Binder edits on sarcosine oxidase subunit gamma from Stella

Target, sarcosine oxidase subunit gamma (possibly one domain of it): MSIRIEARDLRIAEAPACRRLLLRARADDAVFADEVRWVFGIRPPALPCTATENEHARCLWLDPTCWLVESGDREAELAFQRLAPIEVTDARLVLTVEGRRARDLLAVGTGIDLHPAAFPPGRVVRTLFGRLGATLYLADAAPLLVAPLFHLHVDRAAERWLADWLAAAVRGLDL
Starting binder: NDDDEEDERDYREFLEFLKRLAEKYSDLPGLDEMIESVIQAIEESGNYNLEFIRSMYAKYLKALLAQ

In silico complex, binder last:
């Protein structure tokens, strides 16, 4: 059962299936960046609280020693214990929240300033969303930013609560 | 030609990565042989495209891990 909400200027859906791995490394570890590049075809972001994304993968900075890689390559292998990946594909629920009303909806659940000046494309923030620990990412790859595309990450165990919360929030905004 | 220059840069960077990998894991059995095999496969093919480099790395890494 997957979450799907279609409303005026707002679409919420589960993100396309992909492999998700947590990696532990410091940003200044040159072997880390090289392993991510040559294994997943993407460079990790150079700046805290940002992400990189291309047609192969997406890499999010979560904290000084923690990174999330999302990849379409289900068979990629990390051989070297330095990266010590933790498979979180099934433990993580990721929703796309897209449209001209996406910021309005998300603002109901988080105290993070979502104004474009404070939350530009490519920004990654860990926050509380309602009562949930969450990660919020604003996609940078949109060819035209007429409407923002957010990714909201929560623990999959929270799926039913989040589905009910989103439905209520959409009704509260008269969407 | 911009593609050729990009491929040359990518392959040079890949070779530097392999060098750092060998230094960091200098006591890993079979790593030097894996590295030599990857380089040989790419150079014999004449294909320096980024995706081919990655596919050869993955192939020989998988073989090393299967030992």
């Amino acid at each position: 059962m997957s979450i799907r909400i279609e409303a005026r200027d707002l679409r919420i859906a589960e993100a396309p299936a992909c492999r998700r791995l947590l990696l532990r490394a410091r940003a200044d570890d040159a072997v880390f960046a090289d392993e991510v590049r040559w294994v997943f075809g993407i460079r990790p972001p150079a700046l805290p609280c940002t992400a990189t994304e291309n047609e192969h993968a997406r890499c999010l900075w979560l904290d000084p020693t923690c990174w999330l890689v999302e990849s379409g390559d289900r068979e990629a292998e990390l051989a070297f214990q330095r990266l010590a990946p933790i498979e979180v594909t099934d433990a993580r629920l990721v929703l796309t929240v897209e449209g001209r009303r996406a910021r309005d909806l998300l603002a109901v659940g988080t105290g993070i300033d979502l104004h474009p000046a404070a939350f530009p494309p490519g920004r990654v923030v860990r926050t509380l969303f309602g009562r949930l620990g969450a990660t919020l990412y604003l996609a940078d790859a949109a060819p035209l930013l007429v409407a923002p595309l957010f990714h909201l990450h929560v623990d999959r165990a929270a799926e039913r609560w989040l589905a009910d919360w989103l439905a209520a929030a959409v009704r509260g905004l008269d969407l | 030609n911009d593609d050729d220059e990009e491929d040359e840069r990518d392959y040079r960077e890949f070779l530097e990565f392999l060098k750092r990998l060998a230094e960091k894991y200098s006591d890993l059995p079979g790593l030097d042989e894996m590295i030599e095999s990857v380089i040989q496969a790419i150079e014999e093919s004449g294909n320096y495209n980024l995706e081919f480099i990655r596919s050869m790395y993955a192939k020989y890494l998988k073989a090393l891990l299967a030992q």

Every structure and every effect on binding described here is the output of a structure prediction model; none of it has been measured in a laboratory.

1. What happens with K24R, an edit in the binder's first helix, where Lys24 packs against the target's Val31?
Prediction: The mutant ranks about level with the starting design, which therefore stays the best design so far. Arg24 keeps the contact with target Val31 and adds a salt bridge to target Asp29, but it also comes near target Arg82, another positive charge. Both the old and new side chains are positively charged, and the gain at Asp29 may be offset by the repulsion at Arg82.

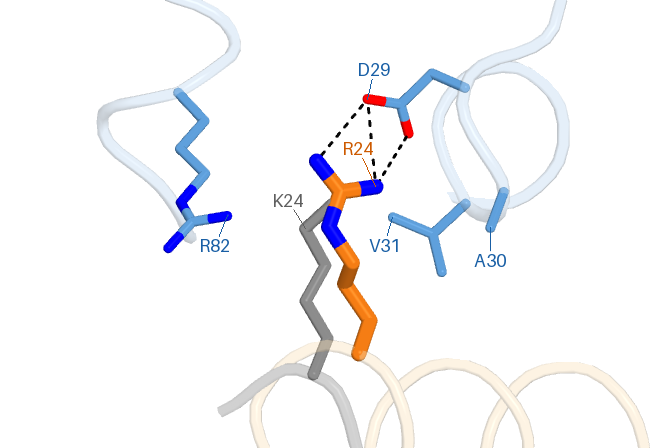
Close-up of K24R, with the old binder side chain in gray, the new one in orange and target residues Asp29, Ala30, Val31 and Arg82 in blue. Only one of the repeated predictions is pictured each time, with dashes for its possible hydrogen bonds; the description keeps to bonds found in a majority of the models.

2. How does the binder respond to E13Q + L28N + L65Y? In the best design so far, Glu13 on helix 1 forms a salt bridge with target Arg37, Leu28 in a loop packs on target Phe80, and Leu65 on helix 3 packs on target Ala79.
Prediction: The calculation strongly disfavors this mutant, and none of its edits is kept. The model finds no placement it trusts, so there are no new contacts to interpret. A likely factor is polarity: Gln13 gives up the negative charge facing Arg37, and Asn28 puts a polar group where a nonpolar one met Phe80. The three edits come together, so their shares cannot be separated.

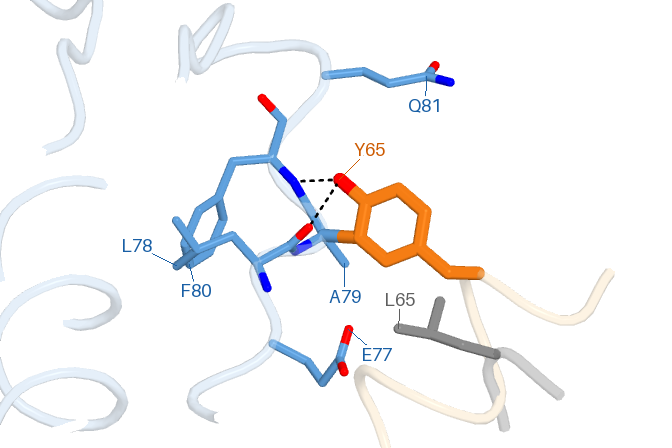
Close-up of L65Y, showing target residues Glu77, Leu78, Ala79, Phe80 and Gln81.

3. What do L50F + A58K + K62I do, all on helix 3? Leu50 packs on target Trp38, while Ala58 and Lys62 have no steady contact with the target.
Prediction: The mutant ranks higher, a plain improvement, and all three edits carry forward in the new best design so far. Phe50 now touches target Arg37, Trp38 and Gly41. Lys58 forms a salt bridge with target Asp73 and packs along Val39, Glu75, Ala76 and Ala79, while Ile62 rests on Glu75, Leu78 and Ala79. Binder Arg54 also reaches Asp73, though it loses its hydrogen bond to the backbone of Trp38. Added charge pairing and nonpolar contact probably help, but this mutant alone does not say which edit matters most.

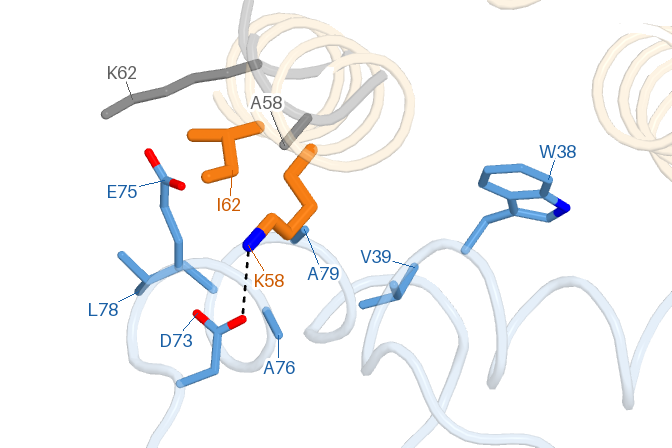
Close-up of A58K and K62I, showing target residues Trp38, Val39, Asp73, Glu75, Ala76, Leu78 and Ala79.

4. Can the binder take F17N + F50E + I53F? Phe17 on helix 1 packs on target Asp34, Glu35 and Trp38; on helix 3, Phe50 packs on Arg37, Trp38 and Gly41, and Ile53 packs on Trp38.
Prediction: This combination is predicted to destabilize the complex by a large margin, so the best design so far is unchanged. Asn17 loses Glu35 but still meets Asp34 and Trp38. Glu50 gains a salt bridge with target Arg37, and Phe53 stays on Trp38. Binder Arg54, however, loses its salt bridge with Asp73. The smaller, polar Asn17 may fit poorly beside Trp38, but the edits are not tested apart, and the new salt bridge evidently does not make up the difference.

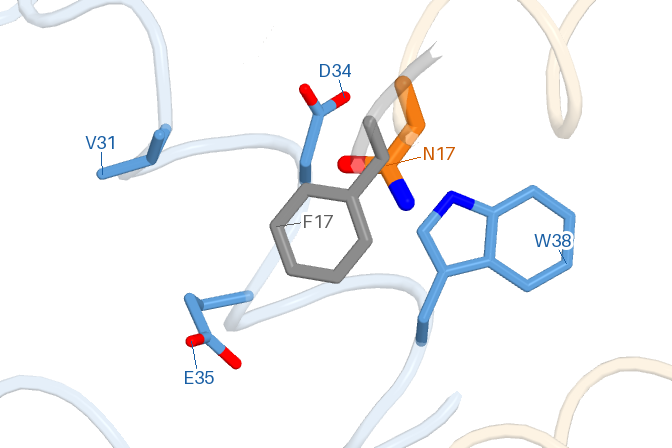
Close-up of F17N, showing target residues Val31, Asp34, Glu35 and Trp38.

5. What follows from F14D, a single edit on helix 1, where Phe14 packs on target Trp38?
Prediction: The mutant ranks far lower, and Phe14 stays. The model no longer reaches a confident arrangement, so no contact of Asp14 can be described. Because this edit stands alone, the drop belongs to it. The probable reason is that a small, charged side chain cannot replace the nonpolar, aromatic surface that Phe14 offers to Trp38.

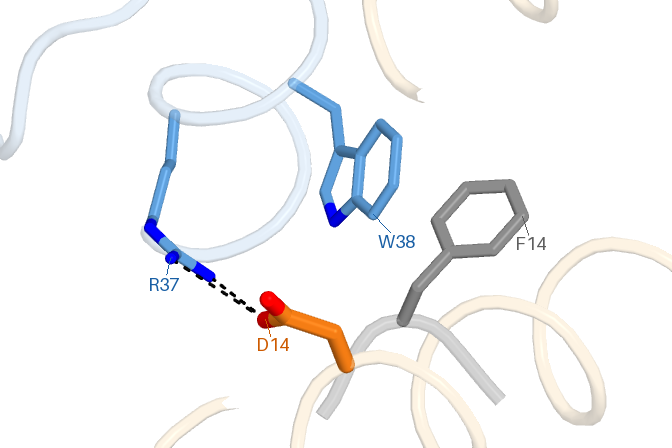
Close-up of F14D, showing target residues Arg37 and Trp38.

6. Does trimming a side chain matter in L61V? Leu61 sits on helix 3 and packs on target Ala79.
Prediction: The edit is predicted to stabilize the complex, a plain gain, and Val61 joins the best design so far. Val61 touches target Glu77 as well as Ala79, and binder Tyr25 now packs on target Arg82. Against that, the salt bridge between binder Arg54 and target Asp73 disappears. These mixed changes do not fully explain the result; the shorter side chain may simply suit the space near Ala79 better.

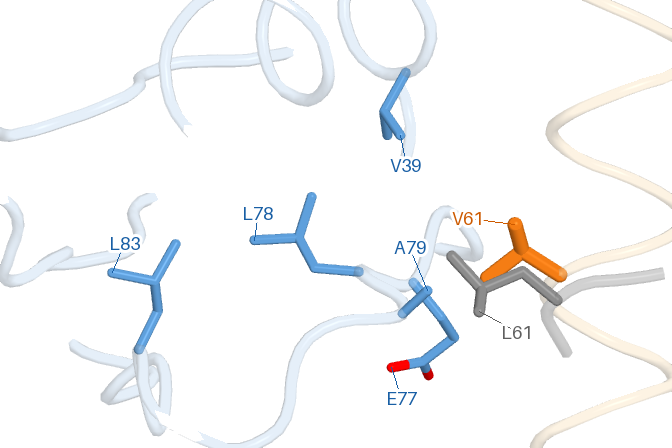
Close-up of L61V, showing target residues Val39, Glu77, Leu78, Ala79 and Leu83.

7. How much rests on the aromatic ring at position 50 of helix 3? The edit is F50G, and Phe50 packs on target Arg37, Trp38 and Gly41.
Prediction: There is no real change in rank, so the best design so far keeps Phe50. Gly50 makes only slight contact with target Trp38. Removing nearly the whole side chain costs little in the calculation, which suggests that the contacts of Phe50 are not essential when the rest of the interface is intact.

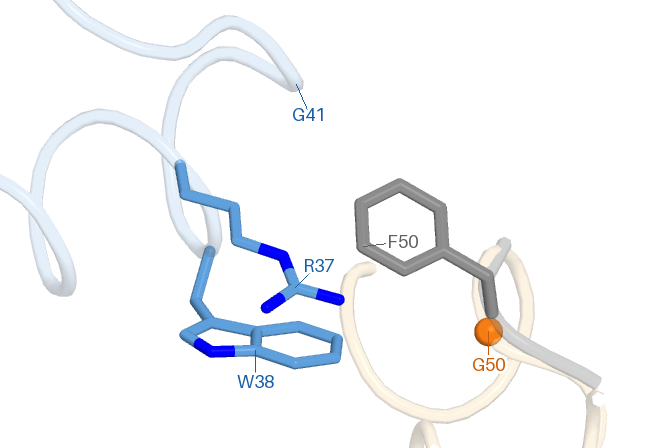
Close-up of F50G, showing target residues Arg37, Trp38 and Gly41.

8. What becomes of the complex with E13L + E51P + I53P? Glu13 on helix 1 forms a salt bridge with target Arg37; on helix 3, Glu51 hydrogen-bonds to target His56 and Ile53 packs on target Trp38.
Prediction: The calculation disfavors the mutant heavily, and the best design so far stands. No reliable placement emerges, so the new residues have no contacts to report. Proline generally disrupts a helix when placed within it, and two prolines in helix 3 are a likely cause. Leu13 also lacks the charge that pairs with Arg37, but its own effect is not isolated.

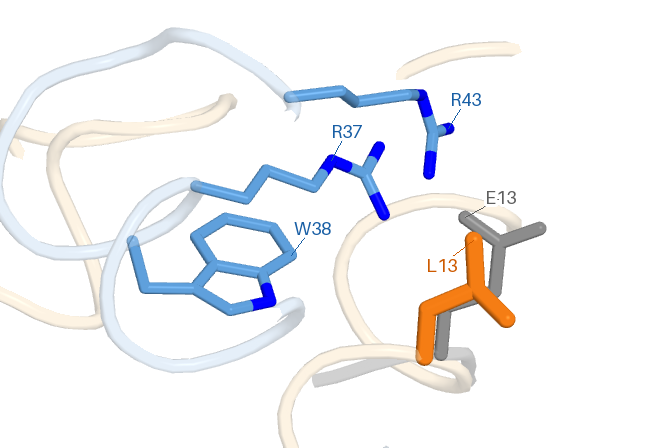
Close-up of E13L, with the variant laid onto the earlier design's pose and target residues Arg37, Trp38 and Arg43 shown.

9. Is length without charge enough at position 58? K58M changes a helix 3 residue that packs on target Val39 and forms a salt bridge with target Asp73.
Prediction: The mutant ranks far lower, and Lys58 is retained. Met58 still packs on Val39 but has no salt bridge with Asp73. Elsewhere, binder Phe17 and Arg20 gain contacts with target Val31 and Ala30, while Arg54, Tyr57 and Val61 lose some of theirs. The likeliest reason is the missing positive charge opposite Asp73.

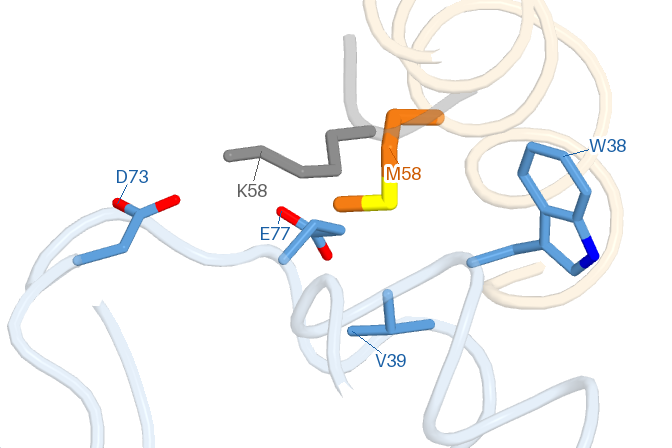
Close-up of K58M, showing target residues Trp38, Val39, Asp73 and Glu77.

10. Will one positively charged residue stand in for another in R54K? On helix 3, Arg54 packs on target Trp38 and Gly41 and hydrogen-bonds to the backbone of Val39.
Prediction: The two rank about equally, and Arg54 remains in the best design so far. Lys54 packs on target Trp38 and Val39 but gives up the hydrogen bond and the Gly41 contact. Keeping a long, positively charged side chain against Trp38 may be enough to hold the rank steady.

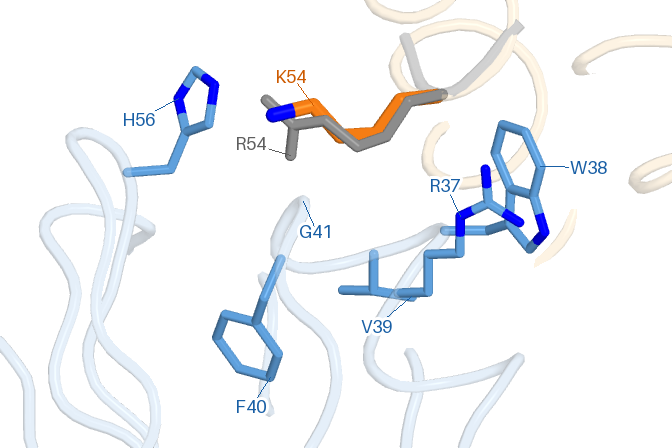
Close-up of R54K, showing target residues Arg37, Trp38, Val39, Phe40, Gly41 and His56.

11. What if three helix 3 positions change at once, in F50A + K58A + V61L? Phe50 packs on target Arg37, Trp38 and Gly41; Lys58 packs on Val39 and pairs with Asp73; Val61 packs on Glu77 and Ala79.
Prediction: A large loss is predicted, and no edit is carried forward. The binder shifts on the target. Ala50 and Ala58 both touch Trp38, Leu61 finds no steady contact, and Tyr57 loses Trp38 and Val39. Binder Lys59 does form a salt bridge with Asp73, yet the rank does not recover. Losing the charge and length of Lys58 probably contributes, though the combination hides each edit's share.

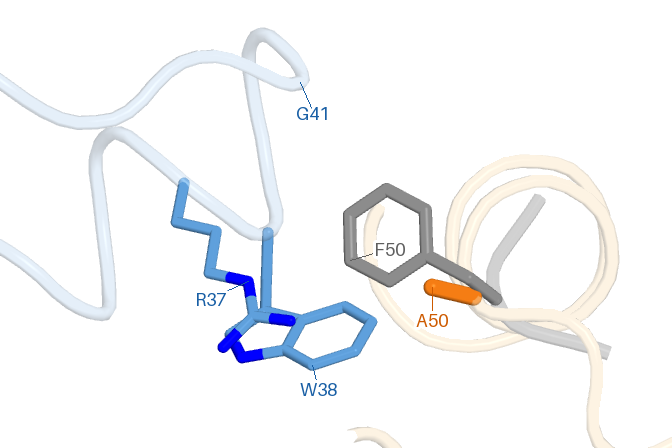
Close-up of F50A, showing target residues Arg37, Trp38 and Gly41.

12. Could a large aromatic residue serve at position 58 instead? The edit is K58Y, replacing the helix 3 lysine that packs on target Val39 and forms a salt bridge with Asp73.
Prediction: The mutant ranks lower, a plain loss, so Lys58 stays. Tyr58 hydrogen-bonds to the backbone of target Glu75, but its contacts with Val39 and Asp73 are gone. An uncharged side chain cannot form the salt bridge with Asp73, and the new hydrogen bond does not seem to compensate.

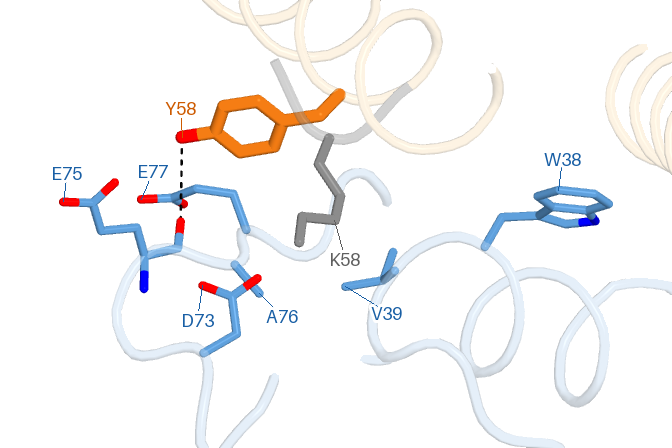
Close-up of K58Y, showing target residues Trp38, Val39, Asp73, Glu75, Ala76 and Glu77.

13. How does the interface fare with F17V + F50Y + R54F? Phe17 on helix 1 packs on target Asp34, Glu35 and Trp38. On helix 3, Phe50 packs on Arg37, Trp38 and Gly41, while Arg54 packs on Trp38 and Gly41 and hydrogen-bonds to the backbone of Val39.
Prediction: The mutant is strongly disfavored by the calculation, and the best design so far is unaltered. The pose moves. Val17 keeps Trp38, and its own backbone hydrogen-bonds to target Gln81. Tyr50 retains the earlier packing and adds a hydrogen bond to the backbone of Arg37; Phe54 packs on Trp38, Phe40, Gly41 and His56. Binder Lys24, however, loses Asp29 and Val31. New local contacts do not prevent the large drop, and no single edit can be blamed.

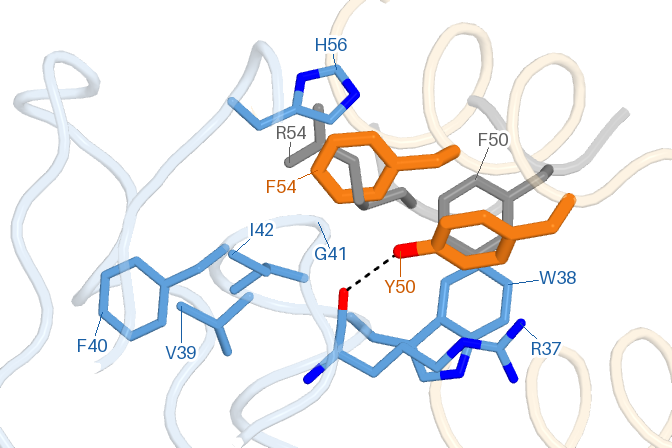
Close-up of R54F and F50Y, showing target residues Arg37, Trp38, Val39, Phe40, Gly41, Ile42 and His56.

14. What does L21Y bring to helix 1, where Leu21 makes only marginal contact with target Val31 and Glu35?
Prediction: The edit is favored by the calculation, with a plain gain, and Tyr21 enters the new best design so far. Tyr21 packs on target Glu35. Its larger side chain probably covers more of the target at a spot that Leu21 hardly used.

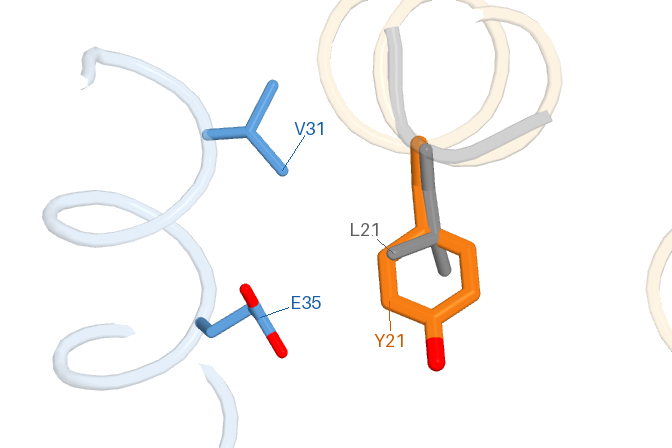
Close-up of L21Y, showing target residues Val31 and Glu35.

15. With Tyr21 in place, what does K58A do to helix 3, where Lys58 packs on target Val39 and forms a salt bridge with Asp73?
Prediction: The complex is predicted to be far less stable, and Lys58 is kept. Ala58 only grazes target Leu78. Binder Tyr21 gains packing and a hydrogen bond with target Arg82, but binder Asp27 loses its salt bridge to that same arginine. The short, uncharged alanine can supply neither the charge for Asp73 nor the reach of lysine, which likely explains much of the loss.

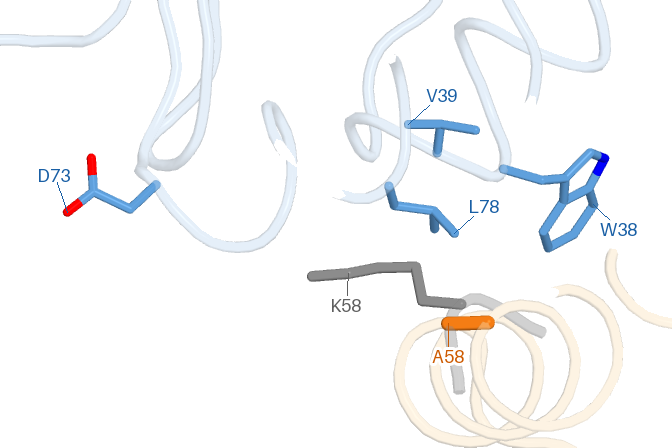
Close-up of K58A, showing target residues Trp38, Val39, Asp73 and Leu78.

The overall best is the mutant carrying L21Y + L50F + A58K + L61V + K62I, which ranks far higher than the starting design and has a confidently predicted interface.

Final binder: NDDDEEDERDYREFLEFLKRYAEKYSDLPGLDEMIESVIQAIEESGNYNFEFIRSMYKKYVIALLAQ

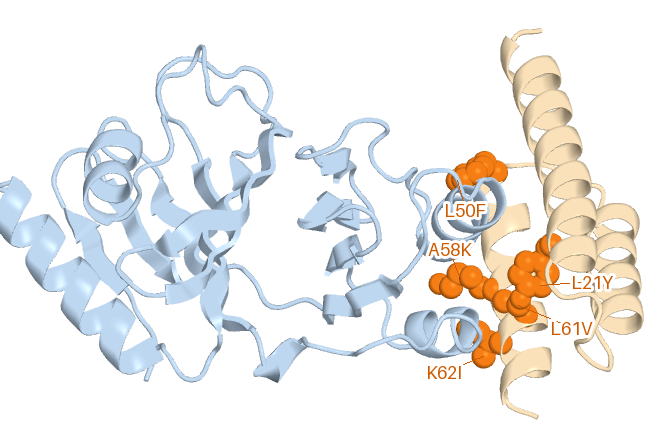
The whole final complex, with the target in pale blue, the binder in pale orange and the side chains that differ from the start as orange spheres.

What does this target want from a binder? The predictions favor a positively charged, long side chain at binder position 58, facing target Asp73. Methionine, tyrosine and alanine each rank lower there when tested alone. They also favor a nonpolar aromatic at position 14 against target Trp38, where aspartate is very costly. Tyrosine at 21, beside target Glu35, and valine at 61, near Ala79, each bring a plain gain.

Other positions look more forgiving. Lysine and arginine rank alike at 24 and at 54, and even glycine is tolerated at 50, so Phe50 is a reasonable choice but not a proven necessity. Ile62 adds nonpolar contact near target Leu78 and Ala79, but its benefit is never separated from that of its companions.

Keeping Glu13 opposite target Arg37, and Phe17 and Ile53 against Trp38, is the cautious choice, since every mutant that changes them ranks far lower, though always with other edits present. The same doubt covers Leu28 and Leu65. The predictions advise against removing the charge at 58, placing an acid at 14 or, more tentatively, putting prolines within helix 3. They also show that a new salt bridge or hydrogen bond does not by itself repay the loss of established contacts.